Researcher: The target is an XRE family transcriptional regulator from Haemophilus parahaemolyticus, possibly just one domain of it. Its site spans several helices and the loops near the N-terminus, and the binder is a nanobody, numbered sequentially along the chain.

Target sequence: MDNLKPNAKEFYNPSPEYISGLIAIIQNKTGFSLAKIDYMLGLSRGTLRNYMRDPQTDERYRPHPYTVQFTLEELIKNLQAEKSE

Starting nanobody: QVQLQESGGGLVQAGGSLRLSCAASGSTVSINLITWYRQAPGKQREWVATMSGSGLKFYASSVEGRFTLSRDNAKNTVYLQMNSLKPEDTAVYYCNLRRNGVQYWGQGTQVTVSS

The two are predicted to dock like this:
């Protein structure tokens, strides 16, 4: 049996570059705006943008929680299974 | 205690291929998470690809279909096979290995793709 997911201890990657890459994959495949993705995930407007800011120069930066990472990864898996229109 | 060494970079013509290696030393424990990043001069570092310990792989849209991650646990080494290289792939490539919540970085290897 493969590792049960979600599993933050095994899979969490706190890098803003990583989460930015996941978001870019979704936007390229769907055409969705960042605000649309915030809304789909039930996040306050601007939340995903804060995860992508430069942590050294922007005080609004927040590290993404693993739950957001996992949700974006699962969305990409669904899009890769050709469920998107 | 873990030391990483990247290799396999170099100068290659557009359309060519390179295989980067990231060899880990100082530990016998399997690597749980690997990620490749790249940084071109004057640009922000960008994520390239991630492979989990369970083999789940994600690639940036700019490299999907051209780059492939693999690993050899017996050699404690991870690979990035880069095919159909383009001038925009020119960058210093860094491996990042994650083990028990701790991150390890290599020094980087230069990839230059000429047109």
């Amino acid at each position: 049996m493969d590792n049960l997911k979600p599993n933050a201890k095994e899979f969490y990657n706190p890098s803003p570059e990583y989460i930015s890459g996941l978001i870019a994959i979704i936007q390229n495949k769907t055409g969705f705006s960042l605000a649309k993705i915030d809304y789909m995930l039930g996040l306050s407007r601007g939340t995903l943008r804060n995860y992508m800011r430069d942590p050294q120069t922007d005080e609004r930066y927040r590290p993404h929680p693993y739950t957001v990472q996992f949700t974006l990864e699962e969305l990409i898996k669904n899009l890769q299974a050709e469920k998107s229109e | 205690q873990v030391q990483l060494q990247e290799s396999g970079g170099g100068l290659v013509q557009a359309g060519g291929s390179l295989r980067l290696s990231c060899a880990a030393s100082g530990s016998t424990v399997s690597i749980n998470l690997i990620t490749w990043y790249r940084q071109a001069p004057g640009k922000q570092r960008e994520w390239v690809a991630t492979m989990s310990g369970s083999g789940l792989k994600f690639y940036a849209s700019s490299v999907e279909g051209r780059f492939t991650l693999s690993r050899d646990n017996a050699k404690n080494t991870v690979y990035l096979q880069m095919n159909s290289l383009k001038p925009e792939d020119t960058a210093v490539y860094y491996c990042n290995l994650r083990r028990n919540g701790v991150q390890y970085w290599g020094q980087g290897t230069q990839v230059t793709v000429s047109s």

Modeller: Every structure and binding outcome here is computed rather than measured. The starting nanobody, our first baseline, has no reliably predicted placement on the target.

Researcher: What do N32Q, F58N and R98Y do together?

Modeller: The variant comes out behind in the prediction. These substitutions span all three CDR loops, but neither design settles into a trustworthy pose, so contacts cannot explain the result.

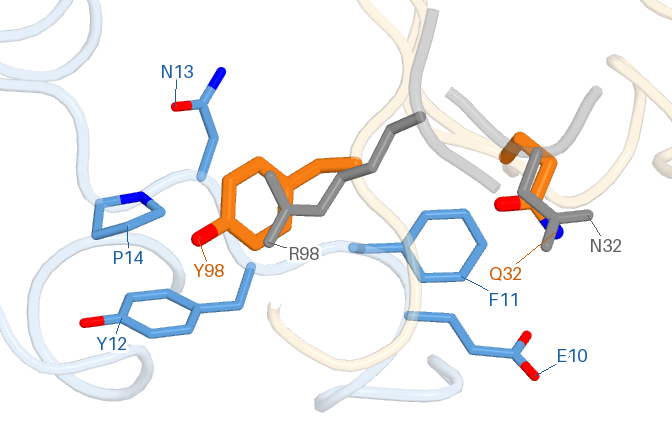
R98Y and N32Q near target residues Glu10 to Pro14, with old side chains gray, new ones orange and target residues blue. Only one of the repeated predictions is pictured each time, with dashes for its possible hydrogen bonds; a bond that most other predictions lack is treated as absent in the text.

Researcher: And R98Y with Q103F?

Modeller: This pair is predicted to bind better and becomes the baseline. A defined pose appears, with CDR3's Tyr98 against the target's Tyr12 and Pro14, and Phe103 against its Pro14 and Ser15. Aromatic faces often stack well on proline, which may explain the gain, though neither substitution can take sole credit.

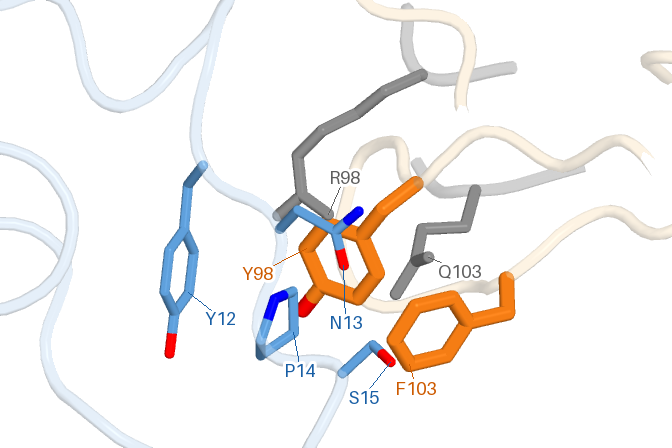
R98Y and Q103F near target Tyr12 to Ser15, with the old binder laid onto the new pose.

Researcher: What about G53S in CDR2?

Modeller: The prediction is essentially unchanged, so Gly53 stays. Both glycine and serine only graze the target's Asn3 and Phe11, and the added hydroxyl finds no evident partner.

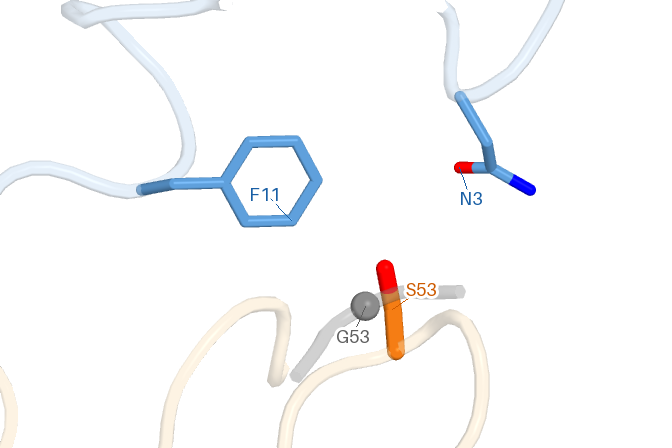
G53S beside target Asn3 and Phe11.

Researcher: How does R99K in CDR3 fare?

Modeller: It comes out about level, and the baseline stands. Arg99 forms a salt bridge with the target's Glu10, whereas lysine keeps the charge but holds no lasting contact. That bridge apparently contributes little.

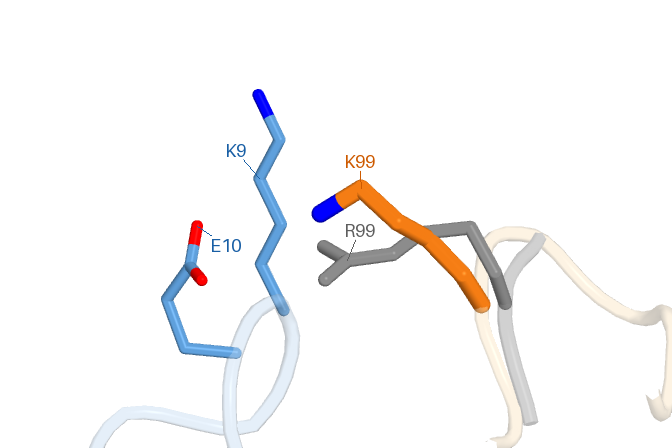
R99K near target Lys9 and Glu10.

Researcher: What happens with T50Y?

Modeller: It is computed to be unfavorable. Thr50 in CDR2 rests against the target's Tyr18, and with tyrosine the pose becomes uncertain. A large ring may not fit where the compact threonine does.

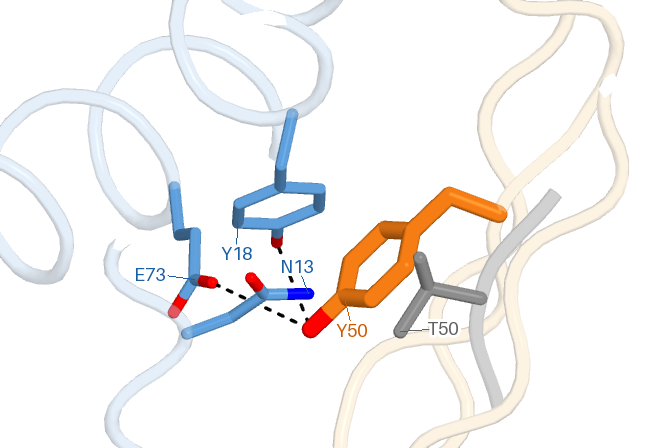
T50Y with target Asn13, Tyr18 and Glu73.

Researcher: Suppose R99K is combined with F103Q?

Modeller: Predicted binding is worse. The baseline's bridge to target Glu10 and its ring contact with Pro14 and Ser15 give way to an unresolved pose. Since R99K alone is neutral, losing Phe103 is the likelier cause in this setting.

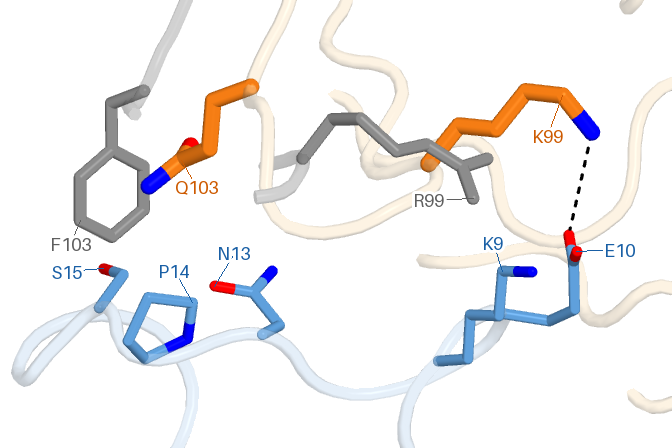
F103Q and R99K near target Lys9, Glu10 and Asn13 to Ser15.

Researcher: And S54I with F103S?

Modeller: That combination falls behind in the prediction, without a dependable pose. Ser54 in CDR2 only brushes the target's Lys5, while Phe103 covers Pro14 and Ser15. Added hydrophobic bulk near the lysine or removal of the ring could be responsible.

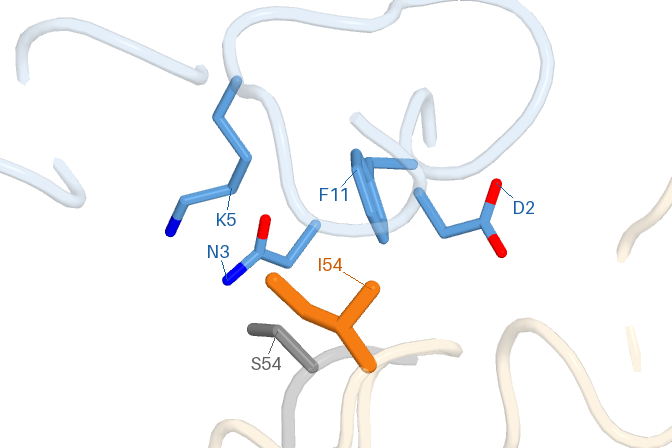
S54I near target Asp2, Asn3, Lys5 and Phe11.

Researcher: What about L33W with T50Y?

Modeller: The variant is predicted to bind worse. In the baseline, CDR1's Leu33 lies against the target's Phe11 and Thr50 against its Tyr18, but the two larger rings leave the placement uncertain. T50Y is unfavorable alone, so this says little about tryptophan.

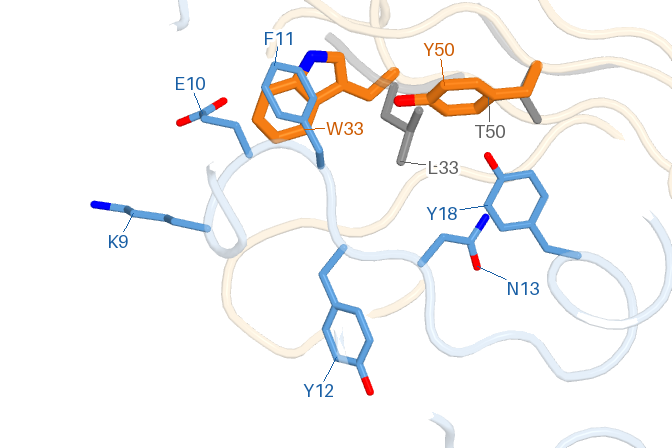
L33W and T50Y laid onto the earlier pose, near target Lys9 to Asn13 and Tyr18.

Researcher: Does Y59L in CDR2 change anything?

Modeller: The computed outcome is about the same, and Tyr59 stays. Either side chain makes only glancing contact with the target's Ile25, suggesting a peripheral position.

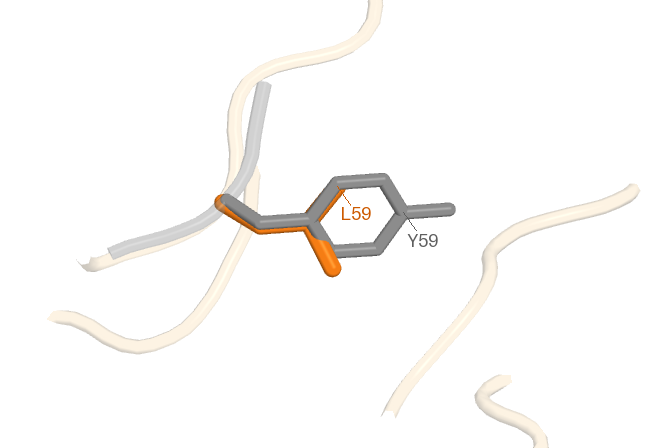
Y59L, with no target residue close enough to be drawn.

Researcher: How do T50D, F58L and Y98F work out?

Modeller: They come out far behind in the prediction, and no clear pose remains. All three alter baseline contacts: Thr50 with target Tyr18, CDR2's Phe58 with Glu73 and Ile76, and Tyr98 with Tyr12 and Pro14. Burying a charge, shrinking a hydrophobic side chain and removing a hydroxyl could each cost something, but their effects cannot be separated.

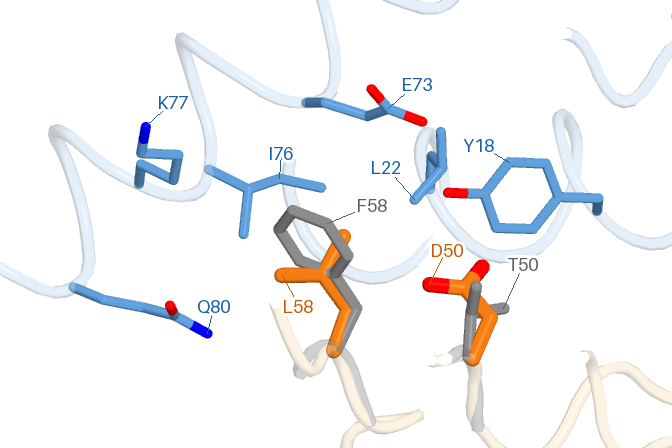
F58L and T50D laid onto the earlier pose, near target Tyr18, Leu22, Glu73, Ile76, Lys77 and Gln80.

Researcher: And R99K with F103K?

Modeller: This is computed to be unfavorable. With the pose uncertain, neither the bridge to target Glu10 nor the contact with Pro14 and Ser15 can be assigned. Suspicion falls on position 103, where flexible, charged lysine may be a poor stand-in for the ring.

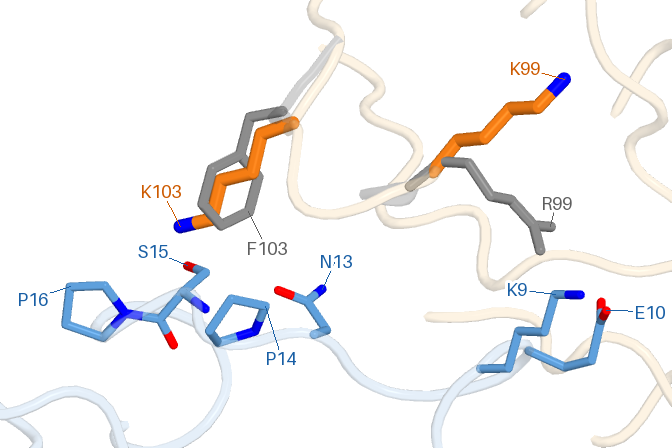
F103K and R99K laid onto the earlier pose, near target Lys9, Glu10 and Asn13 to Pro16.

Researcher: What does N32Y in CDR1 do?

Modeller: It makes no real difference to the prediction, so Asn32 remains. Asparagine skims the target's Asn3, Glu10 and Phe11, and tyrosine finds no consistent contact. There seems to be little to lose or gain in that exchange.

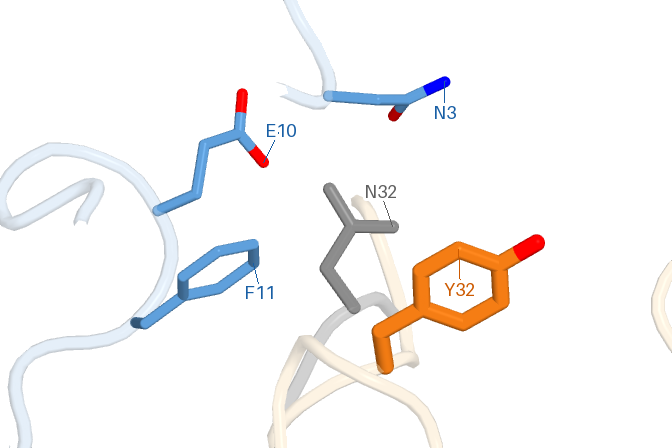
N32Y near target Asn3, Glu10 and Phe11.

Researcher: What about Y98H?

Modeller: Histidine is predicted to bind worse, and the pose loses definition. Its smaller, more polar ring probably covers the target's Tyr12 and Pro14 less well. As a lone substitution, it is direct evidence that Tyr98 matters in the model.

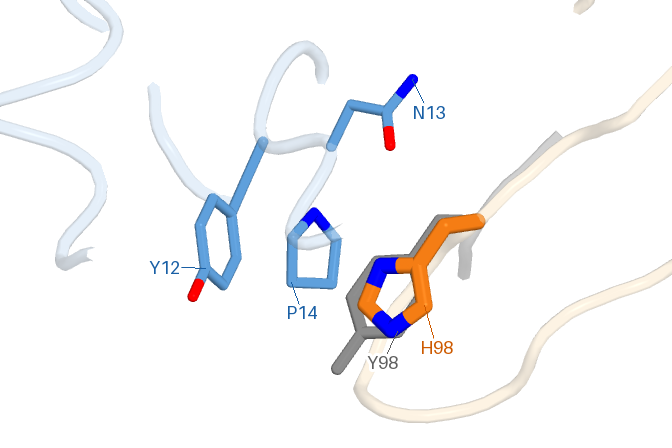
Y98H beside target Tyr12, Asn13 and Pro14.

Researcher: And T50M?

Modeller: It comes out behind in the prediction. Threonine's contact with target Tyr18 again gives way to an uncertain placement. Methionine is flexible but longer, supporting the inference that room here is limited.

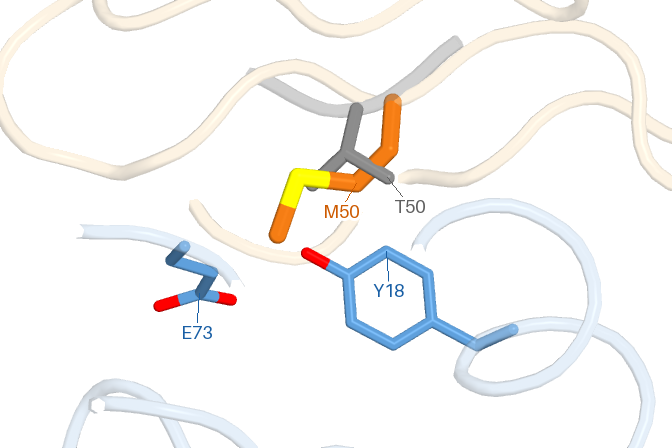
T50M near target Tyr18 and Glu73.

Researcher: How does L56D in CDR2 fare?

Modeller: It is predicted to bind far better and becomes the baseline. Leu56 merely leans on the target's Lys77, while aspartate keeps that contact and forms salt bridges with Lys5 and Lys77. Pairing with the lysines apparently outweighs repulsion from the target's nearby Glu74. The binder's Asn32 also settles against target Glu10.

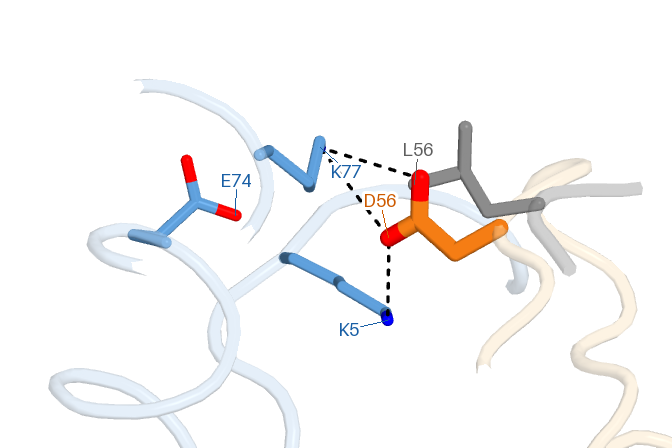
L56D with target Lys5, Glu74 and Lys77.

Researcher: What follows from L33I, F58S and Y98Q?

Modeller: Together they are computed to be strongly unfavorable, with no reliable pose. In this baseline Leu33 meets target Phe11 and Asn13, Phe58 meets Leu22, Glu73, Ile76 and Lys77, and Tyr98 meets Tyr12 and Pro14. Replacing both rings with smaller polar groups plausibly removes much of the packing, though no single substitution can be blamed.

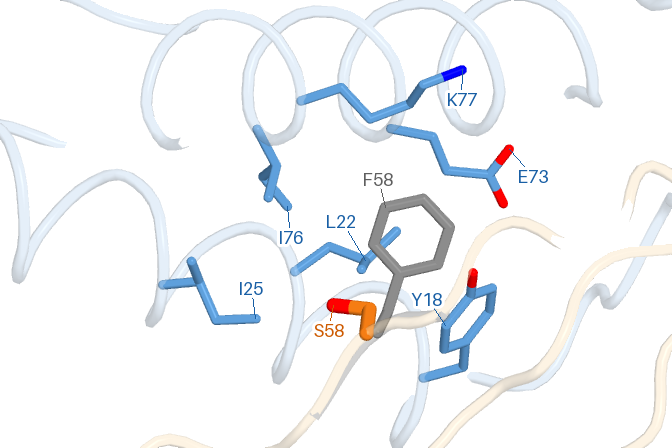
F58S laid onto the earlier pose, near target Tyr18, Leu22, Ile25, Glu73, Ile76 and Lys77.

Researcher: And S52T, D56L and Y98R?

Modeller: Predicted binding is far worse. Thr52 in CDR2 keeps serine's contact with target Phe11, but Leu56 touches Lys5 and Lys77 without the salt bridges. Arg98 stays against target Tyr12 and hydrogen-bonds to its backbone, yet leaves Pro14.

Elsewhere Ser54 gains a hydrogen bond to target Lys5, while Leu33 loses Phe11, Phe58 loses Leu22, and Arg99 loses its bridge to Glu10. Undoing L56D probably explains part of the drop.

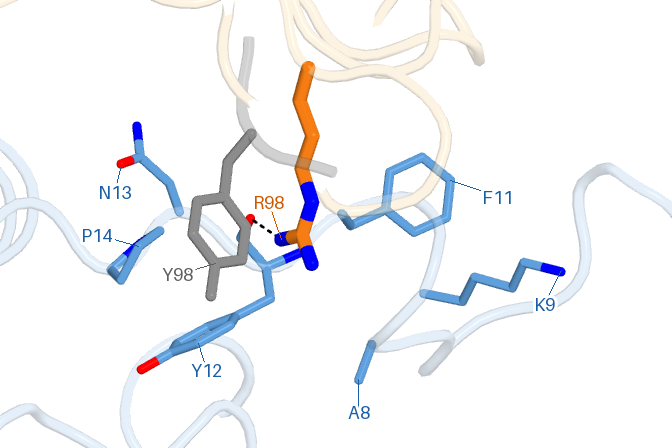
Y98R near target Ala8, Lys9 and Phe11 to Pro14.

Researcher: What about T35S, S54G and F103N?

Modeller: This variant comes out ahead in the prediction and becomes the baseline. Ser35 in CDR1 keeps threonine's hydrogen bond to target Asn13. Ser54 lies against target Asn3, Lys5 and Phe11, whereas glycine only grazes Asn3, and Asn103 gives up the ring's contact with Pro14 and Ser15.

Meanwhile the binder's Ser52 gains a hydrogen bond to Lys5, Tyr37 meets Ser15, and Asn32 shifts from Glu10 to Phe11. Smaller side chains may let the surfaces settle differently, but the credit cannot be divided. Phe103 is dispensable in this setting, perhaps because Asp56 now helps hold the pose.

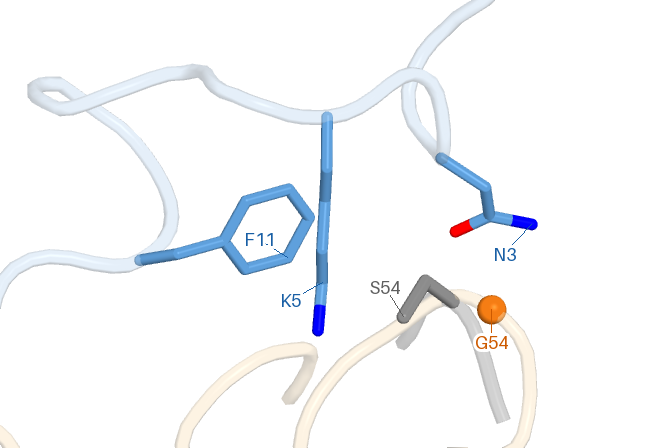
S54G near target Asn3, Lys5 and Phe11.

Researcher: Which design is best overall?

Modeller: That last variant, which differs from the start by T35S, S54G, L56D, R98Y and Q103N. It is predicted to bind far better than the starting nanobody, with a confidently modelled interface.

Final nanobody: QVQLQESGGGLVQAGGSLRLSCAASGSTVSINLISWYRQAPGKQREWVATMSGGGDKFYASSVEGRFTLSRDNAKNTVYLQMNSLKPEDTAVYYCNLYRNGVNYWGQGTQVTVSS

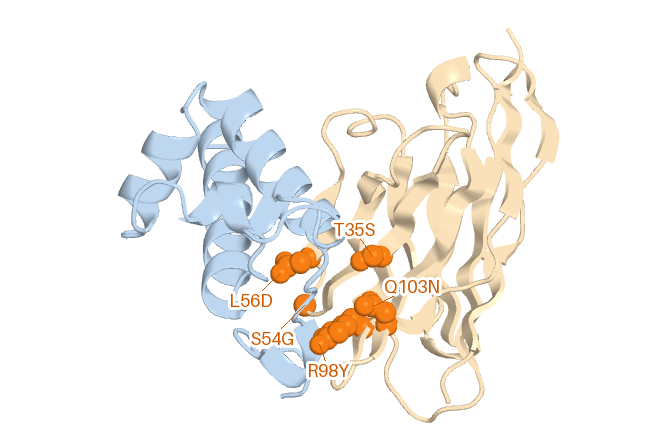
The final complex, with the target pale blue, the binder pale orange and side chains that differ from the start as orange spheres.

Researcher: So what does this target want from a binder?

Modeller: The predictions most clearly favor aspartate at binder position 56, pairing with target Lys5 and Lys77, tyrosine at 98 over Tyr12 and Pro14, and compact threonine at 50 against Tyr18. Phe58 against the target's Leu22 and Ile76, and Leu33 against Phe11, look worth keeping, though neither is changed alone.

Small residues complete the modelled interface, with Ser35 hydrogen-bonding to target Asn13, and Ser52 and the Gly53 backbone to Lys5. The framework contributes too: Trp47 lies along the target helix from Glu17 to Ile25, Arg45 forms a salt bridge with Glu17, and Tyr37 and Ser61 hydrogen-bond to Ser15 and Asn28, respectively.

Binder positions 32, 53, 59 and 99 tolerate the single substitutions tried, and the value of a ring at 103 seems to depend on context. The predictions favor avoiding bulk at 50, leucine in place of the acid at 56, and a smaller, more polar ring at 98.